# Side-chain changes in an antibody Fv against a stress-response A/B barrel protein

A glycine, with no side chain to shield its backbone, sits just beyond an alanine-rich helix in the target, a stress-response A/B barrel domain-containing protein from Bacteroidales. An antibody Fv was modelled against this region, its heavy chain along the helix and its light chain against the neighbouring loops and strand.

Target sequence: MIKHIVTFKLTGTPAERKEIANKFKDALMALPLTIDVLKSIEVGINENPSENWDIVLTAVVEKMEDVETYAKHPAHVAAAALLAGHKADRACVDYTY

Starting design: VH: QVQLVQSGAEVKKPGASVKVSCKASGYTFTGYNIHWVRQAPGQGLEWMGYISARYRIIKYNEKFRGKATMTSDTSASTAYMELSSLRSDDTAVYYCAREEVETFTFQYWGQGTTVTVSS VL: DIVMTQSPSTLSASVGDRVTITCKASQDVYYSLAWYQQKPGKAPKLLISDASSLASGVPSRFSGSGSGTEFTLTISSLQPDDFATYFCQQVSGYPYTFGQGTKLEIK

This is the structural model for those sequences.
């Protein structure tokens, strides 16, 4: 099994960033219904004002190759497009567990 | 192969309207945003806005709000942009482009539609 | 709106030259910067995304660098096919904005 962990820093005012983070979370949480290789997903929105990254996801897939299948799936592509015009940075770690 | 094919050149009189089409093929239309970019003769590129067919979101550059109306027809895999109340300074080439998912840049462009507004 | 300012506006160079074009943003755009090449009568062609990532099919003589407010496109050894107009674009915030363009001419 693979954990695909991605965090995003967003642009905009705090209110704008929260709104986009919530929309992105809702879109991501719907993906297991559509994307067969996506076994589960957890999405957190930052609540600590001392930290400056906005959202983190933890996706679970069976094999490392499935990360690309998930990423290229049209439903995921559409969800990721919600961050357009608001993404400052992205960091990702994939590991076997 | 991903392809965006736009409707042909248009010559219009001031006050008329024009609707430019952008037909997409080679990918799942609802997976990607379609953006519109204009280029007046001898000028640079100007972003006009985008449409998301999946989420039914339309974002305009405020400069073009009220001038441009963006729509799409998912069953035809086609995006549209209508320009109303045309003036001579609306003369330009209008491009559609597909936004790439991770970079939000434009890898695939239509060939452009020349709109000429003359009295 | 985030203003993207390119320099120079026009650049004359010879085949084989190393060419540098700069792009300055009026505010932090992080790494959300693209470079495009455009030839007359054609749509722009993506060269660089994320400030430094080479787009598919683009020759390795093209490179990008920078982050934040200052960015550079470099052509390491100019070829005849490279005479064109170059645009930077920020995609950090709406409205997306382009630089005014840099015309690269044969000397």
């Amino acid at each position: 099994m693979i954990k695909h962990i991605v965090t995003f820093k967003l642009t905009g005012t705090p209110a704008e960033r929260k709104e986009i983070a919530n929309k992105f979370k809702d879109a991501l949480m719907a993906l297991p219904l559509t994307i067969d290789v996506l076994k589960s997903i957890e999405v957190g929105i930052n609540e600590n004002p001392s930290e400056n990254w906005d959202i983190v996801l933890t996706a679970v897939v069976e094999k490392m190759e499935d990360v690309e299948t998930y990423a290229k799936h049209p439903a995921h592509v559409a969800a990721a497009a919600l961050l357009a015009g608001h993404k400052a940075d992205r960091a990702c770690v994939d590991y076997t567990y | 192969q991903v392809q965006l094919v736009q409707s042909g050149a248009e010559v219009k009189k001031p006050g008329a309207s024009v609707k430019v089409s952008c037909k997409a093929s080679g990918y799942t239309f609802t997976g990607y945003n379609i953006h519109w970019v204009r280029q007046a003769p001898g000028q640079g590129l100007e972003w006009m806005g985008y449409i998301s067919a999946r989420y039914r979101i339309i974002k305009y550059n405020e400069k073009f709000r009220g001038k441009a109306t963006m729509t799409s027809d998912t069953s035809a895999s086609t995006a549209y942009m209508e320009l109303s109340s045309l003036r001579s300074d609306d003369t330009a080439v209008y491009y559609c482009a597909r936004e790439e998912v991770e970079t939000f840049t434009f890898q695939y462009w239509g060939q452009g539609t020349t709109v000429t507004v003359s009295s | 709106d985030i203003v993207m300012t390119q320099s120079p506006s026009t650049l004359s160079a010879s085949v084989g030259d190393r060419v540098t074009i700069t792009c300055k943003a009026s505010q932090d755009v992080y790494y959300s910067l693209a470079w495009y090449q455009q030839k007359p009568g054609k749509a722009p062609k993506l060269l660089i995304s994320d400030a430094s990532s080479l787009a598919s099919g683009v020759p390795s003589r093209f490179s990008g660098s920078g982050s934040g407010t200052e960015f550079t496109l470099t052509i390491s050894s100019l070829q005849p096919d490279d005479f064109a107009t170059y645009f930077c674009q920020q995609v950090s915030g709406y409205p997306y904005t382009f630089g005014q363009g840099t015309k690269l001419e044969i000397k």

Every structure and every effect on binding was computed, not measured. Residues are numbered sequentially along each chain rather than by an antibody numbering scheme.

## Step 1: light Ser92→Asn

Light Ser92, in CDR-L3, made a backbone hydrogen bond to target Thr11. Introducing asparagine was predicted to lower binding sharply, and the starting design remained the running best. The variant could not be placed reliably on the target. Asparagine may have crowded the site or altered the loop shape that presented the backbone.

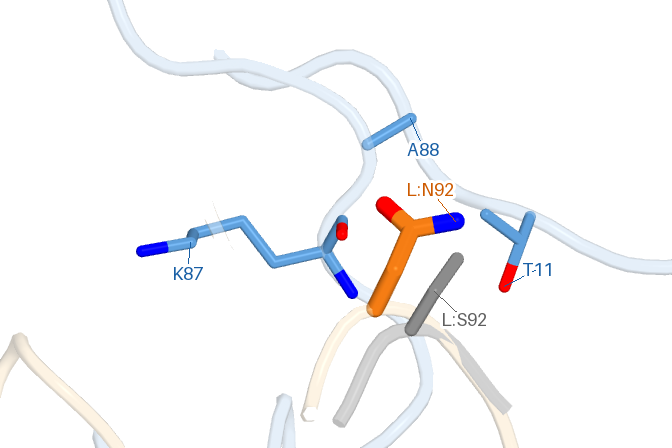
Light Ser92→Asn is shown near target Thr11, Lys87 and Ala88, with the old side chain gray, the new one orange and the target's residues blue. These views use one predicted model apiece and draw its polar contacts as dashes; a bond that most other predictions lack is treated as absent in the text.

## Step 2: heavy Tyr32→Asp

Heavy Tyr32, in CDR-H1, rested against target Val77. Set against the running best, the aspartate variant was far inferior in predicted binding and was dropped. No dependable binding geometry emerged. A short, charged side chain was probably a poor substitute for a ring beside a nonpolar valine.

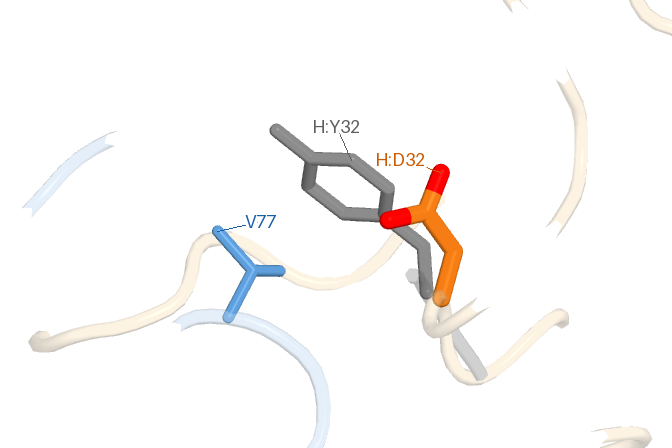
Heavy Tyr32→Asp is shown beside target Val77.

## Step 3: heavy Asn33→Gly

Heavy Asn33, also in CDR-H1, only grazed target Ala81. With glycine there, the complex was expected to form far less readily, and the change was discarded. The variant's placement was uncertain, and so slight an original contact did not explain the loss. Glycine may have loosened the loop.

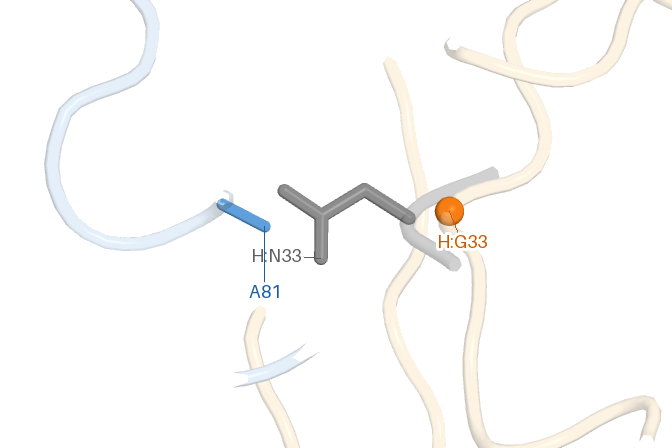
Heavy Asn33→Gly is shown beside target Ala81.

## Step 4: heavy Gly31→Leu

Heavy Gly31, in CDR-H1, shared a backbone-to-backbone hydrogen bond with target Ala78. In predicted binding, the leucine variant was essentially unchanged, so glycine stayed.

Leucine lay against target Pro74 instead, and heavy Tyr55 gained a hydrogen bond to the target Ala78 backbone. Meanwhile heavy Thr28, Arg54 and Tyr55 lost contact with target Pro74, Ala75 and Ala79, respectively. Gains and losses apparently cancelled.

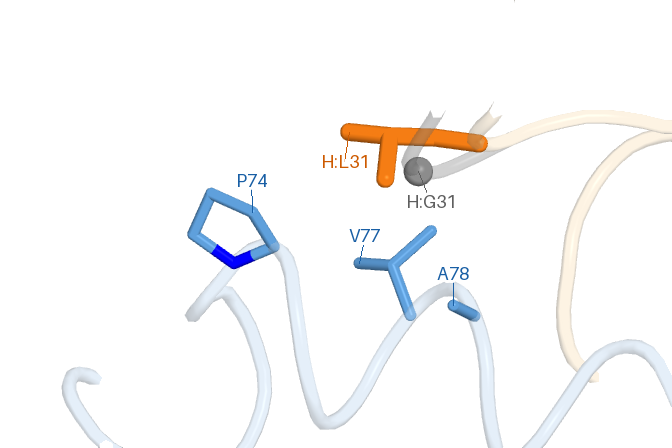
Heavy Gly31→Leu is shown with target Pro74, Val77 and Ala78.

## Step 5: heavy Phe104→Leu

Heavy Phe104, in CDR-H3, nestled against target Leu83, Ala84 and Lys87, where the helix gives way to a loop. The sequence containing leucine was predicted to bind far more loosely and was set aside. It yielded no trustworthy complex. Leucine is also hydrophobic, so the ring's size and flat shape probably mattered.

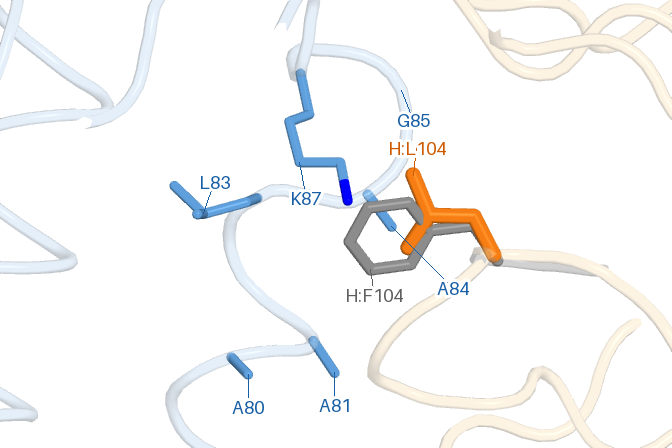
Heavy Phe104→Leu is laid onto the earlier design's pose, near target Leu83, Ala84 and Lys87.

## Step 6: heavy Tyr55→Ile / light Tyr30→Trp

Heavy Tyr55, in CDR-H2, covered target Ala78, Ala79 and Leu82, while light Tyr30, in CDR-L1, touched target Thr11 and Ala88. Introducing isoleucine and tryptophan, respectively, was predicted to lower binding greatly, and neither was kept. The variant's contacts could not be assigned with confidence. Isoleucine may have lacked reach, or tryptophan may have been too bulky, but the effects could not be separated.

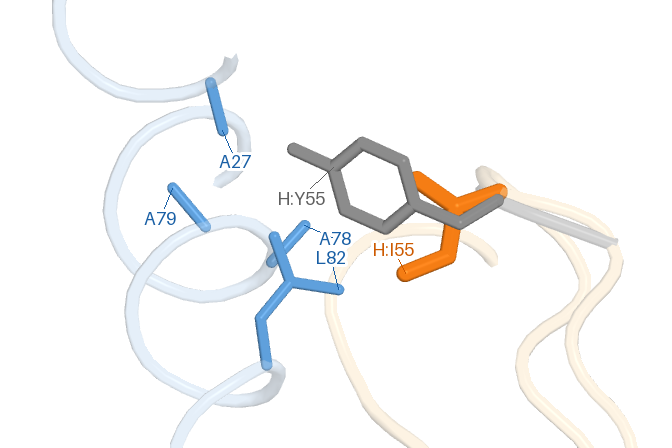
Heavy Tyr55→Ile is laid onto the earlier design's pose, near target Ala27, Ala78, Ala79 and Leu82.

## Step 7: heavy Tyr32→Phe

This change removed the hydroxyl from heavy Tyr32, the neighbour of target Val77. Compared with the running best, the variant was about equal in computed binding, and tyrosine stayed. Phenylalanine preserved the valine contact. Together with the aspartate result, this suggested that the ring mattered more than its hydroxyl.

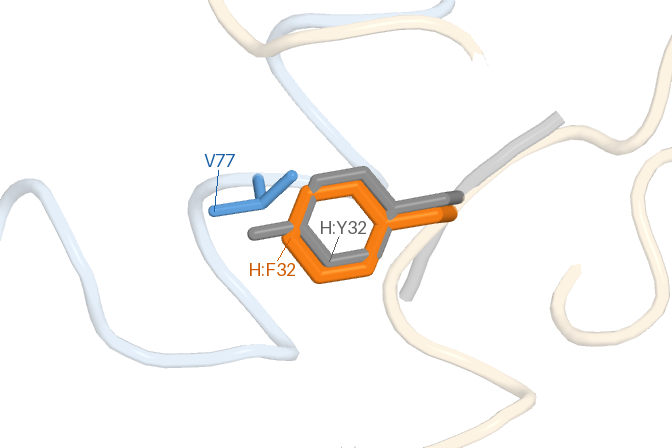
Heavy Tyr32→Phe is shown beside target Val77.

## Step 8: light Tyr94→Phe

Light Tyr94, in CDR-L3, lay over target Ala84 and Gly85 and hydrogen-bonded to the alanine's backbone. With phenylalanine there, the complex was predicted to form far more readily, and this variant became the running best.

The ring still covered both residues, although the hydrogen bond was gone. The contacts alone did not explain the gain. A hydroxyl must shed water to enter an interface, and this one may have cost more to bury than its bond repaid.

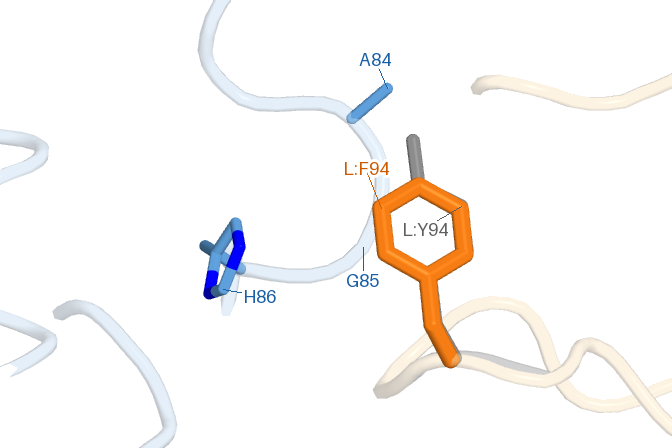
Light Tyr94→Phe is shown with target Ala84, Gly85 and His86.

## Step 9: heavy Ser52→Leu

Heavy Ser52, in CDR-H2, had no persistent contact with the target. Modelled binding of the leucine variant was improved, and the change joined light Phe94 in the running best.

Leucine reached target Ala81, whose backbone also gained a hydrogen bond from heavy Asn33. Heavy Arg54 and Tyr55 lost touch with target Ala75 and Ala79, respectively. Covering the small nonpolar side chain of target Ala81, together with the new bond, probably outweighed those losses.

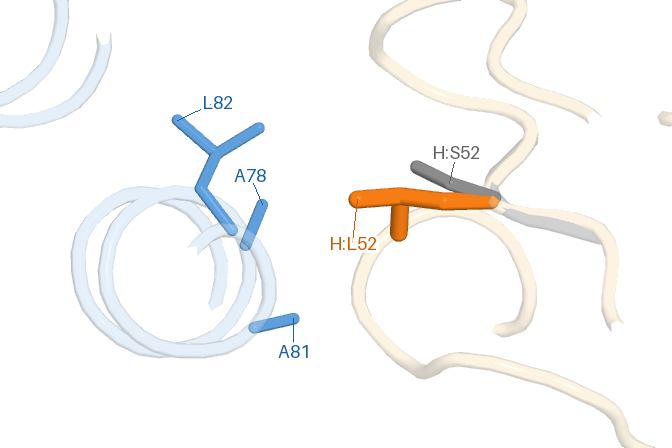
Heavy Ser52→Leu is shown with target Ala78, Ala81 and Leu82.

## Step 10: heavy Arg54→Lys

Heavy Arg54, in CDR-H2, leaned on target Ala78. The sequence containing lysine was predicted to bind about as tightly and was not adopted. Lysine made the same contact, presumably because both side chains offer an alanine a similar hydrocarbon stem.

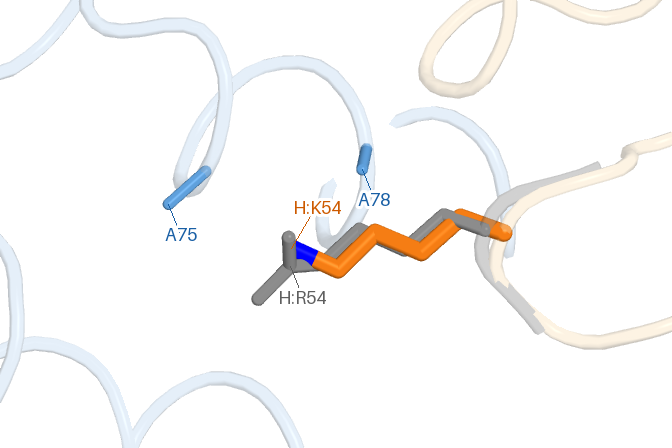
Heavy Arg54→Lys is shown with target Ala75 and Ala78.

## Step 11: light Tyr96→Arg

Light Tyr96, in CDR-L3, pressed against target Gly85 and hydrogen-bonded to its backbone. Introducing arginine was predicted to lower binding steeply, so tyrosine remained. No reliable arrangement of the complex was obtained. Arginine can donate hydrogen bonds, but its flexible, charged side chain probably could not reproduce a ring's close fit over glycine.

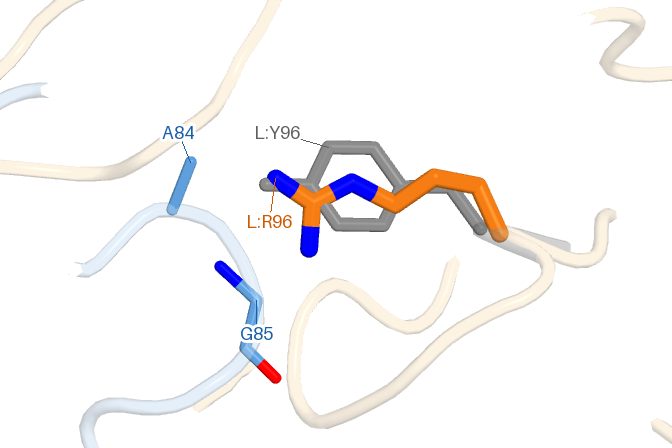
Light Tyr96→Arg is shown with target Ala84 and Gly85.

## Step 12: heavy Glu99→Leu / light Tyr30→Ala

Heavy Glu99, in CDR-H3, merely brushed target Ala84, while light Tyr30 contacted target Thr11 and Ala88. Set against the running best, the variant with leucine and alanine at these positions was inferior in predicted binding and was dropped.

Leucine stayed at the fringe of target Ala84, and the new alanine made no lasting contact. Heavy Arg54, Tyr55 and Val101 picked up target Ala75, Ala79 and Ala80, respectively. However, hydrogen bonds disappeared from heavy Asn33 to target Ala81, and from heavy Glu102 and light Ser32 to target Lys87. Losing the ring was a plausible cause, although neither change was tested alone.

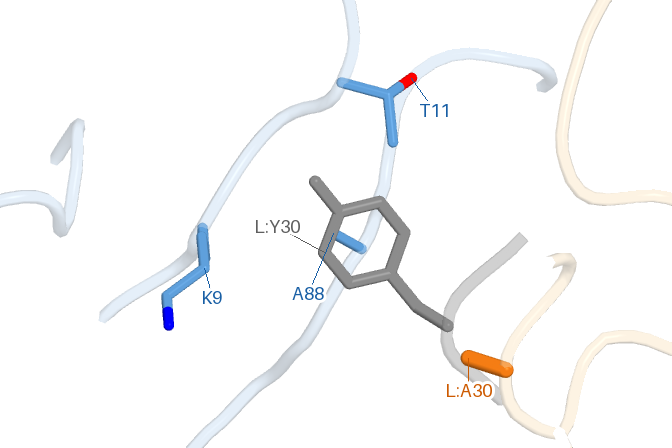
Light Tyr30→Ala is shown with target Lys9, Thr11 and Ala88.

## Step 13: heavy Arg54→Tyr / heavy Glu102→Tyr

Heavy Arg54 touched target Ala78. Heavy Glu102, in CDR-H3, formed a salt bridge with target Arg90 and a backbone hydrogen bond to target Lys87. With tyrosine at both positions, the complex was expected to form more readily, and both changes entered the running best.

Heavy Tyr54 spanned target Ala75 and Ala78. Heavy Tyr102 settled among target Phe8, Phe24, His76, Ala80, Leu83 and Arg90, hydrogen-bonding to the histidine and retaining the backbone bond. Light Tyr30 also reached target Lys9. Filling a largely nonpolar pocket may have more than repaid the lost salt bridge, but the gain could be credited only to the pair.

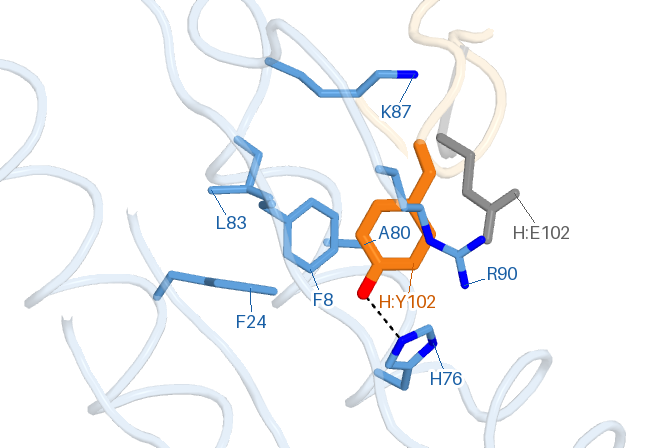
Heavy Glu102→Tyr is shown with target Phe8, Phe24, His76, Ala80, Leu83, Lys87 and Arg90.

## Step 14: heavy Gly31→Ala

In the running best, heavy Gly31 only skimmed target Pro74, Val77, Ala78 and Ala81. In predicted binding, the alanine variant was about unchanged, and glycine was retained.

Alanine met target Pro74 and Val77 and made a backbone-to-backbone hydrogen bond with target Ala78, while light Tyr30 lost target Lys9. As with leucine, new contacts here seemed to be offset elsewhere.

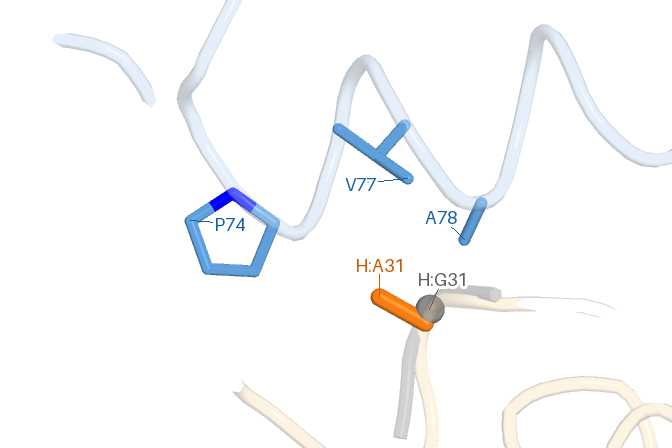
Heavy Gly31→Ala is shown with target Pro74, Val77 and Ala78.

## Step 15: light Tyr30→Phe

Light Tyr30 lay against target Lys9, Thr11 and Ala88. The sequence containing phenylalanine was computed to bind with much the same tightness, and the running best stood. The contacts all survived, suggesting that the hydroxyl contributed little.

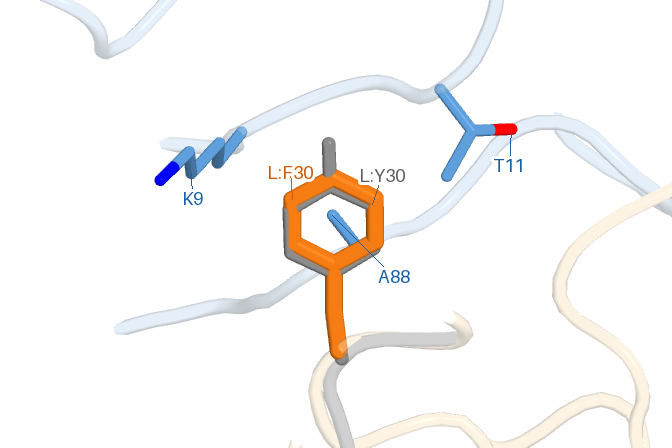
Light Tyr30→Phe is shown with target Lys9, Thr11 and Ala88.

## What the target wants from a binder

The overall best design came from step 13 and carried heavy Ser52→Leu / heavy Arg54→Tyr / heavy Glu102→Tyr / light Tyr94→Phe. Its predicted binding was far better than that of the start, and its interface was modelled with confidence.

Final design: VH: QVQLVQSGAEVKKPGASVKVSCKASGYTFTGYNIHWVRQAPGQGLEWMGYILAYYRIIKYNEKFRGKATMTSDTSASTAYMELSSLRSDDTAVYYCAREEVYTFTFQYWGQGTTVTVSS VL: DIVMTQSPSTLSASVGDRVTITCKASQDVYYSLAWYQQKPGKAPKLLISDASSLASGVPSRFSGSGSGTEFTLTISSLQPDDFATYFCQQVSGFPYTFGQGTKLEIK

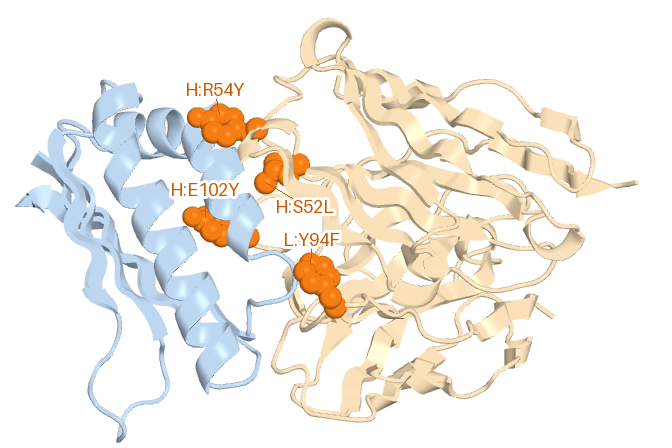
The whole final complex is shown with the target pale blue, the binder pale orange and the side chains that differ from the start as orange spheres.

The predictions favored nonpolar cover along the target helix: an aromatic ring at heavy 32, leucine at heavy 52 and phenylalanine at heavy 104, with heavy Tyr55 retained. Tyrosines at heavy 54 and 102 were favored as a pair, the latter reaching the pocket beside target His76. Over target Ala84 and Gly85, the preference was for phenylalanine at light 94 and tyrosine at light 96. Either ring served at light 30, and heavy 31 tolerated glycine, alanine or leucine.

Polar contacts completed the modelled interface. Heavy Asn33 and light Ser32 hydrogen-bonded to the target backbone, the light Ser92 backbone bonded to target Thr11, and light Asp50 formed a salt bridge with target Lys87.

The predictions argued against replacing rings with aspartate at heavy 32, arginine at light 96 or leucine at heavy 104. They also disfavored glycine at heavy 33, asparagine at light 92, and the paired changes that put tryptophan or alanine at light 30. Overall, they favored well-fitted rings and hydrocarbon side chains over the target's small residues, with the surrounding backbone hydrogen bonds largely preserved.